A minibinder against an archaeal KH domain-containing protein

The target was a KH domain-containing protein from Archaea, possibly a single domain of it.

Target sequence: MNTKVVFDINVLNIMKTFDNVTHAKLKDCIVEEEKIIFIVSENELSKAIGKNASNVKRLAEILKKKIKIVEFSSDTLKLIKNFIHPLKADNIYEENGIVVLESADSKVKGLLIGRAAQNLRKLEEYIRRYVDVKEIKVV

The starting design was a 68-residue minibinder with two helices: SKNKAHELIMELLLGLVDIYQPLEKLKKELEEAGDPEAPEVEEIAEEVREILRKLMEERRKLLSEENQ

Predicted structure:
Amino acid sequence: MNTKVVFDINVLNIMKTFDNVTHAKLKDCIVEEEKIIFIVSENELSKAIGKNASNVKRLAEILKKKIKIVEFSSDTLKLIKNFIHPLKADNIYEENGIVVLESADSKVKGLLIGRAAQNLRKLEEYIRRYVDVKEIKVV
Amino acid sequence: SKNKAHELIMELLLGLVDIYQPLEKLKKELEEAGDPEAPEVEEIAEEVREILRKLMEERRKLLSEENQ
């Protein structure tokens, strides 16, 4: 018995909607229960967002989810910086495949980590789509 | 940096979605009408889904191979 792999056509339809609204070059799309993250090619961020966030507002209206647009980078630290926006770390560095996010602000650290480290585990999951990182820490 | 192959696969995927969407609409309409052609349209839709699946898989491989 040959079982065909069922793929999620919903993701493809979401990518098509993004293309129709923005015409920005899309690298990847991460669909979650409450939000969609669109990862766009370098230098496509302004085009994807649109004037006065017009494209983001339209995408949110059509797709009925929160929209986040992240600019891709081949530099791992820059990519992580882009994913955590609007949060900012005081310093970001890598040693032996471990990325460290430093912040003196305990509120920022709490938001980066999230309850039961869920935000930090999600960040690791997102980055691992593109780059092999051993761990992301917040100090 | 340059990921021309990924861009071309994305163009192919977006184009095939434009074909796939009316194909699924046709299948749904035939099924609701009890039309005997519904199974044949479903077979065609499955072939397009398989092509989409393969392209999505290749796209995923290209994304994971971009270690810079």

The site included a target helix bearing nonpolar Ile9, Leu12 and Met15 alongside charged Lys16 and Asp19, a stretch from Lys25 to Asp28, and the regions around Ser74 and Tyr130. All structures were computed, and every effect on binding was judged from a model's assessment of the interface rather than measured. Each variant was compared with its parent, the best design so far, and replaced it only by ranking higher.

E7S+L13M+L63F was predicted to weaken binding. Binder Ser7 lost a marginal contact with target Lys25, and Met13 only grazed target Leu12, against which leucine had packed. Binder Phe63 kept the same partners as leucine, target Lys27, Asp28 and Tyr130. No single substitution could be blamed.

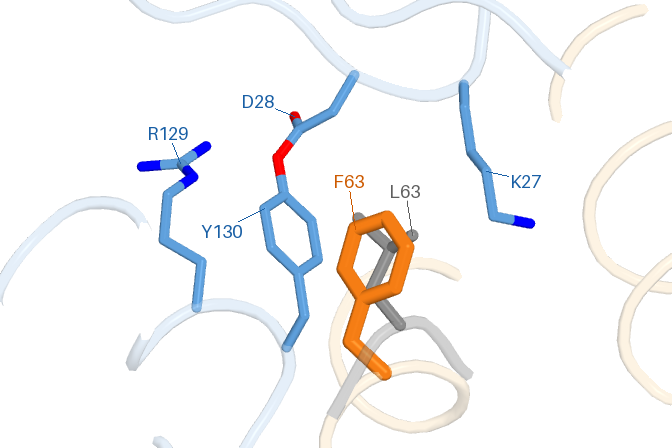
L63F beside target Lys27, Asp28 and Tyr130, with the old side chain gray, the new one orange and target residues blue. The close-ups each come from a single predicted structure, whose polar contacts are dashed; the discussion ignores those that don't recur across predictions.

L52Y ranked far lower than the parent. On the binder's second helix, tyrosine lay against target Phe7 and Leu12, just as leucine had, but neighboring binder Met56 shifted from target Leu12 to Met15. The larger ring may have disturbed a closely fitted nonpolar patch.

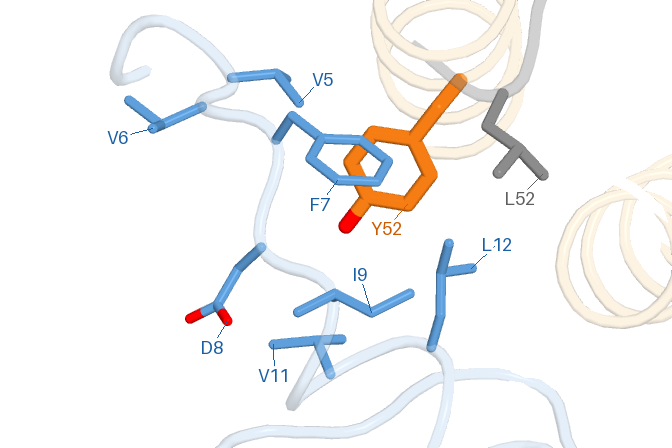
L52Y with target Phe7, Ile9, Val11 and Leu12.

N67K was predicted to be neutral and was not kept. Near the end of the second helix, asparagine had only brushed target Tyr130 and Val131, and lysine found no lasting partner, so there was apparently little to lose.

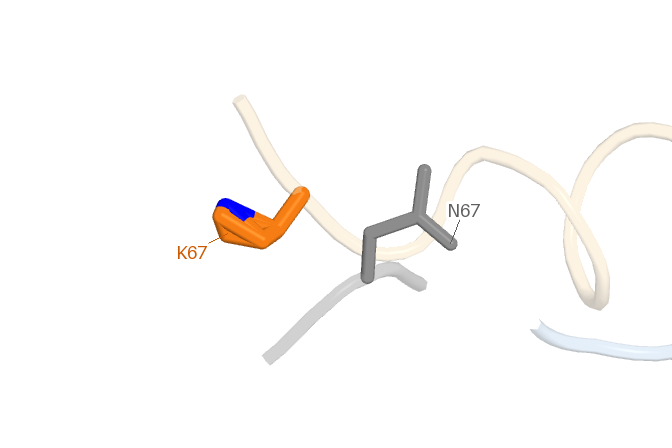
N67K, with the old binder laid onto the new pose and no target residue near enough to draw.

V17Y+E66I was predicted to strengthen binding and became the parent. On the first helix, Tyr17 retained valine's contacts with target Leu12 and Lys16 and added Asn13, which lost its hydrogen bond to binder Gln21. On the second, Ile66 reached target Phe72, where glutamate had made no stable contact. Added packing at either position could have accounted for the gain.

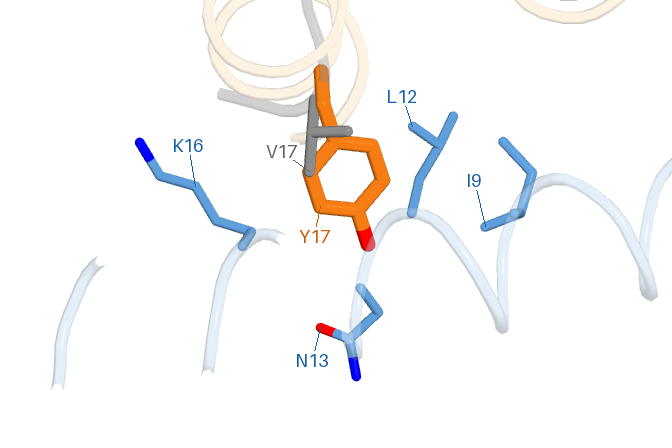
V17Y with target Ile9, Leu12, Asn13 and Lys16.

Predicted affinity was lower with L14R. Binder Leu14 had rested on Met15, Lys16 and Asp19 of the target helix, whereas arginine formed a salt bridge to Asp19. The ion pair seemingly did not repay the lost packing, a reminder that charged residues also offer hydrocarbon surface.

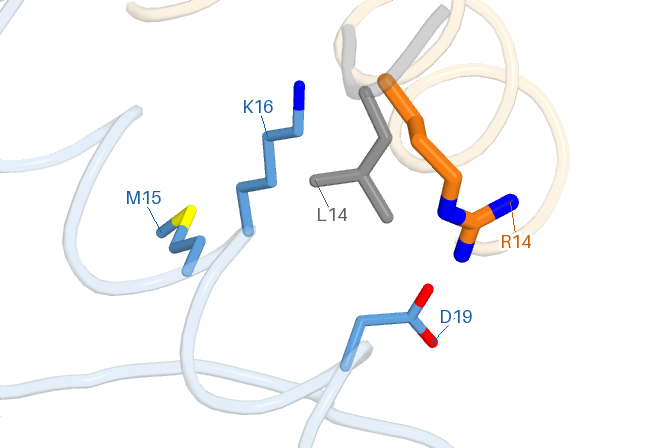
L14R with target Met15, Lys16 and Asp19.

D18N+L52F was predicted to be strongly deleterious. Removing the charge of binder Asp18 reduced its salt bridge with target Lys16 to a glancing contact, while Phe52 still met target Leu12. The lost ion pair was one plausible cause; given the result for L52Y, an aromatic ring at position 52 was another.

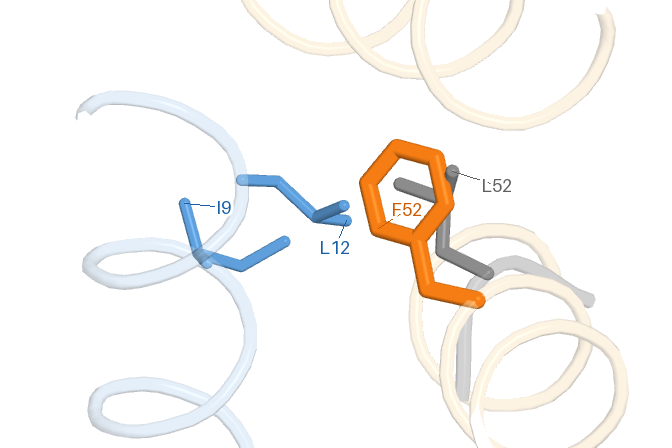
L52F with target Ile9 and Leu12.

N3E ranked level with the parent, which was retained. Binder Asn3 had hydrogen-bonded to target Lys27, but glutamate scarcely reached that lysine. Placing opposite charges near each other did not produce a salt bridge.

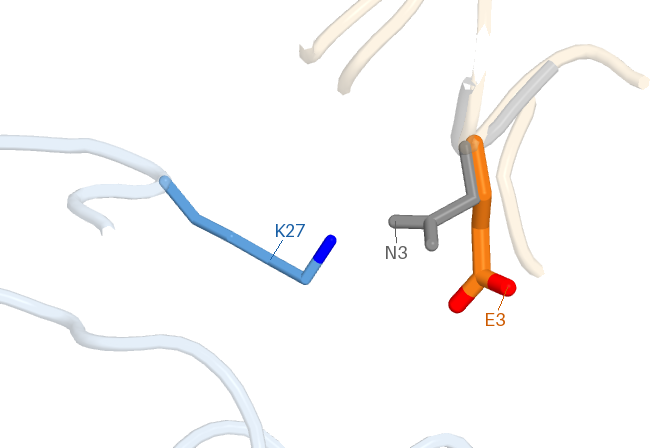
N3E with target Lys27.

L63A+S64M underperformed badly in silico. Binder Leu63 had covered target Asp28 and Tyr130, and alanine reached only Tyr130. Met64 settled against target Arg129, which serine had merely skimmed, and binder Asn67 lost target Ser74. Trimming the leucine was the likelier cause, although the substitutions were not tested separately.

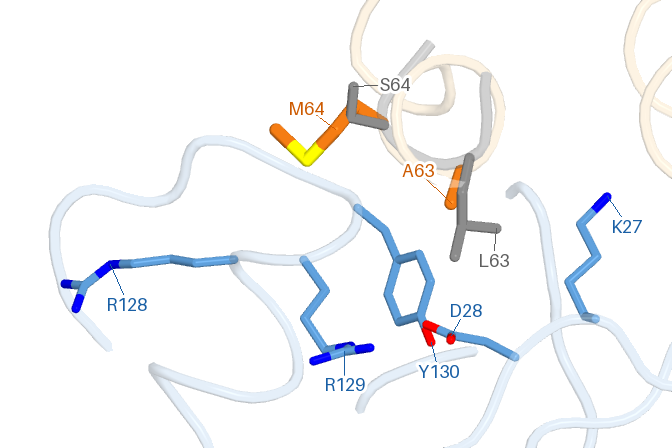
L63A+S64M with target Asp28, Arg129 and Tyr130.

L14F+Y17Q+R53Q left predicted affinity about the same and was set aside. Binder Phe14 added target Leu12 to leucine's contacts, and Gln17 hydrogen-bonded to target Asn13 while staying against Leu12 and Lys16. Gln53 removed a positive charge near target Lys4, met Val5 and hydrogen-bonded to Asp8. However, binder Met56 lost target Leu12, so gains and losses may have canceled.

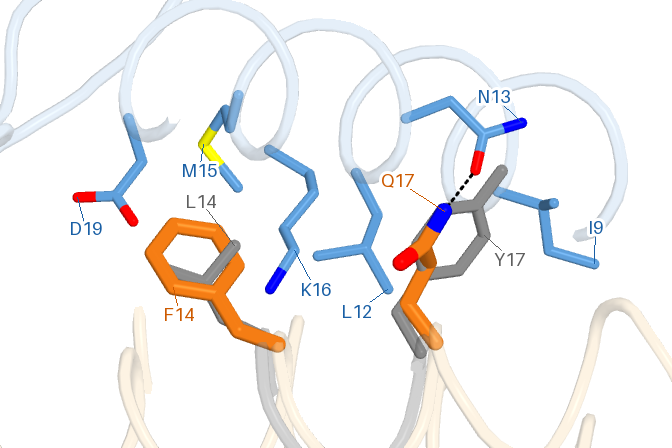
L14F+Y17Q with target Leu12, Asn13, Met15, Lys16 and Asp19.

E29I+I44M+N67M outperformed the parent in silico, and all three substitutions were carried forward. Binder Asn67 had touched target Ser74 and Val131; methionine kept both and extended to Phe72, Thr76, Leu79 and Tyr130. A flexible nonpolar side chain plausibly suited this largely hydrophobic patch. Binder positions 29 and 44 had no persistent target contact before or after, though an indirect contribution could not be excluded.

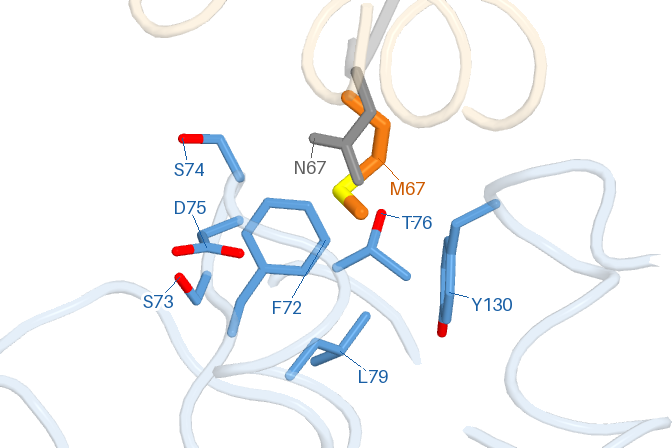
N67M with target Phe72, Ser74, Thr76, Leu79 and Tyr130.

L63I made no appreciable difference to predicted binding, and leucine stayed. Isoleucine gave up target Lys27 but preserved the contacts with Asp28, Phe72 and Tyr130, suggesting that aliphatic bulk mattered more here than exact branching.

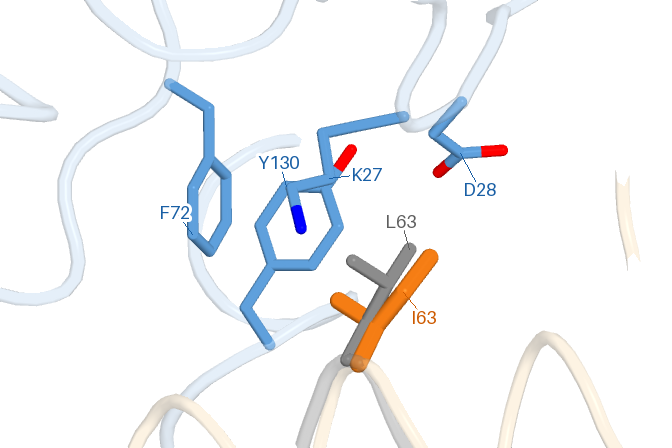
L63I with target Lys27, Asp28, Phe72 and Tyr130.

E7L was predicted to weaken binding greatly. In this parent, Glu7 on the first helix both lay against target Lys25 and formed a salt bridge with it. Leucine preserved the packing but not the ion pair, which pointed to the charge as the important feature. Binder Met56 also lost contact with target Phe7.

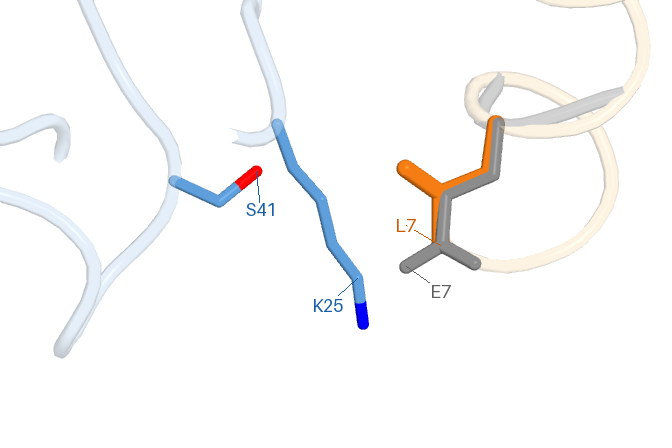
E7L with target Lys25 and Ser41.

S64R ranked higher and became the parent. Binder Ser64 had hardly touched target Tyr130. Arginine packed against that residue, hydrogen-bonded to the backbone of target Arg128 and Arg129, and formed a salt bridge with Asp132. Its length and its guanidinium group, which can donate several hydrogen bonds, probably let it engage acceptors beyond serine's reach.

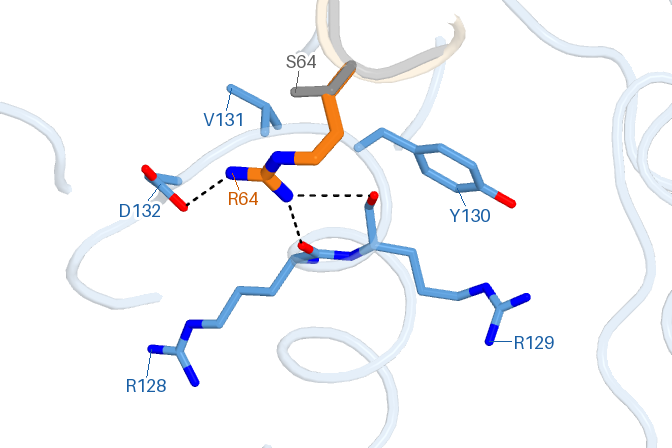
S64R with target Arg128, Arg129, Tyr130 and Asp132.

H6F was predicted to be neutral and was not adopted. Phenylalanine lay against target Lys27 as histidine had, but could not hydrogen-bond to its backbone. Either ring packing sufficed, or a new hydrogen bond between binder Tyr17 and target Asn13 compensated.

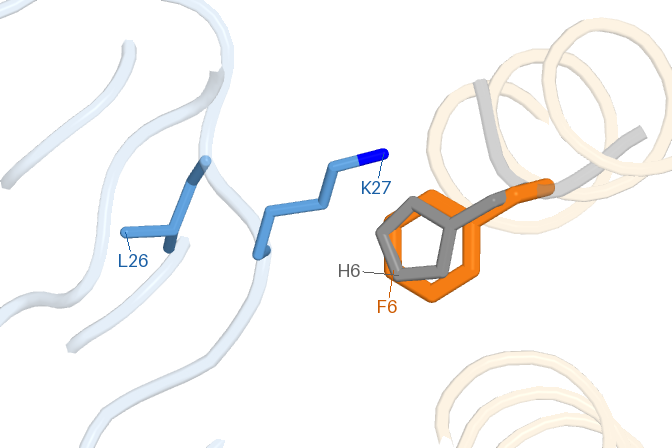
H6F with target Leu26 and Lys27.

With R53K+R60M, predicted affinity was essentially unchanged, and the parent stood. Binder Lys53 took over arginine's contact with target Phe7. Met60 reached target Asp28 and Tyr130, where arginine had had no steady partner. The contacts did not explain why this extra packing brought no gain.

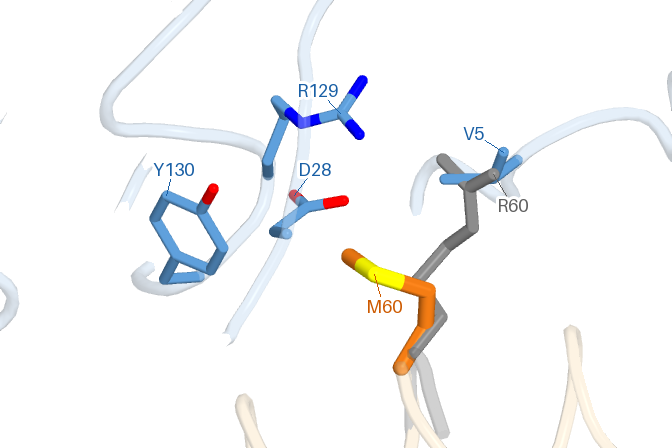
R60M with target Val5, Asp28, Arg129 and Tyr130.

Y17S+I66V ranked far lower. Binder Tyr17 had spanned target Ile9, Leu12, Asn13 and Lys16, but serine reached only Leu12, which also lost its contact with binder Met56. Because Val66 still met target Phe72, the loss of coverage at position 17 seemed the main cause.

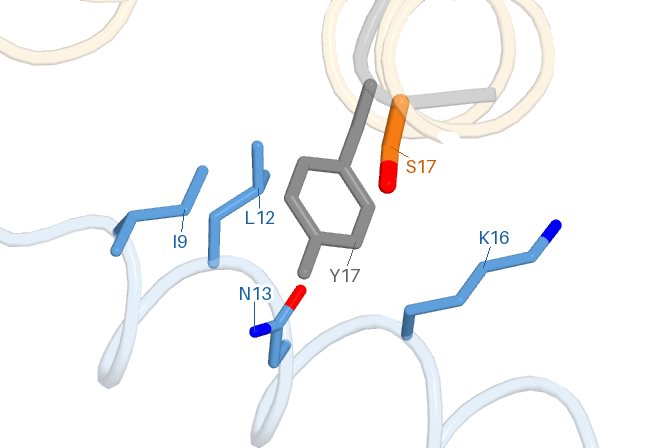
Y17S with target Ile9, Leu12, Asn13 and Lys16.

L13F+M56H+M67Y was predicted to be highly deleterious. Binder Phe13 added target Phe7 and Met15, and Tyr67 added Ser73 and Asp75, with a hydrogen bond to the Ser73 backbone. In contrast, where binder Met56 had bridged target Phe7, Val11, Leu12 and Met15, histidine kept only Phe7. A polar ring in this nonpolar patch was a likely liability, although crowding by the other two rings could also have contributed.

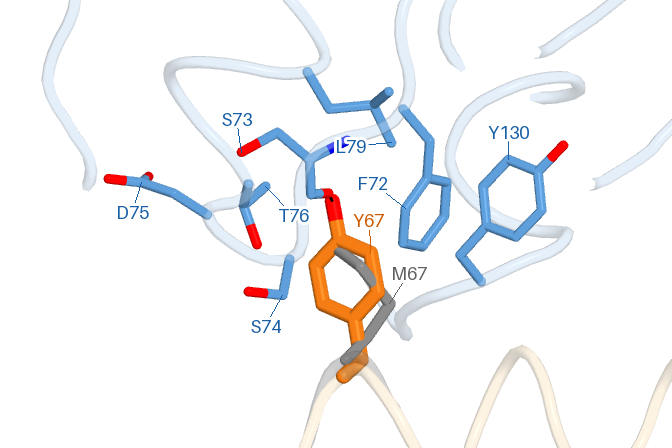
M67Y with target Phe72, Ser73, Asp75, Leu79 and Tyr130.

The best design was therefore V17Y+E29I+I44M+S64R+E66I+N67M, which ranked far higher than the starting design and had a confidently predicted interface.

Final sequence: SKNKAHELIMELLLGLYDIYQPLEKLKKILEEAGDPEAPEVEEMAEEVREILRKLMEERRKLLREIMQ

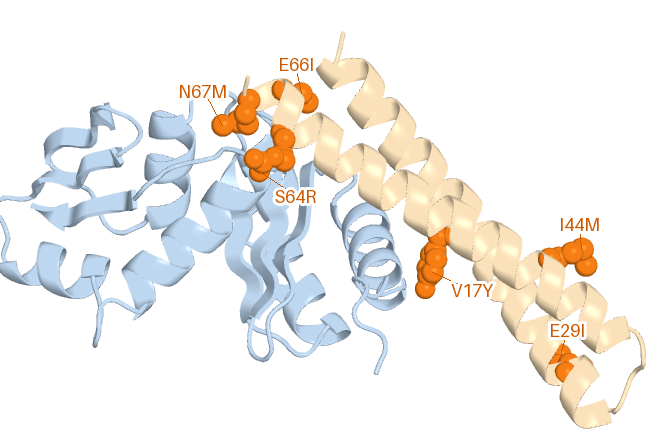
The final complex, with the target pale blue, the binder pale orange and side chains that differ from the start as orange spheres.

Overall, the predictions favored aliphatic binder residues at positions 13, 14, 52 and 56 over target Phe7, Leu12 and Met15, with a long side chain such as Tyr17 lying along the target helix. They favored a second nonpolar group, leucine or isoleucine at 63 together with Ile66 and Met67, against target Phe72, Leu79 and Tyr130. Around these patches they favored well-placed charges: binder Glu7 for target Lys25, binder Arg64 for target Asp132 and the nearby backbone, and, less certainly, binder Asp18 for target Lys16. Binder Arg59 paired with target Asp28 but was never varied, while binder positions 3, 6, 53 and 60 tolerated the substitutions tried.

The predictions disfavored tyrosine at binder position 52, arginine at 14 and loss of the acid at 7. On the weaker evidence of combined substitutions, they also disfavored phenylalanine at 52, very small residues at 17 or 63, and histidine at 56.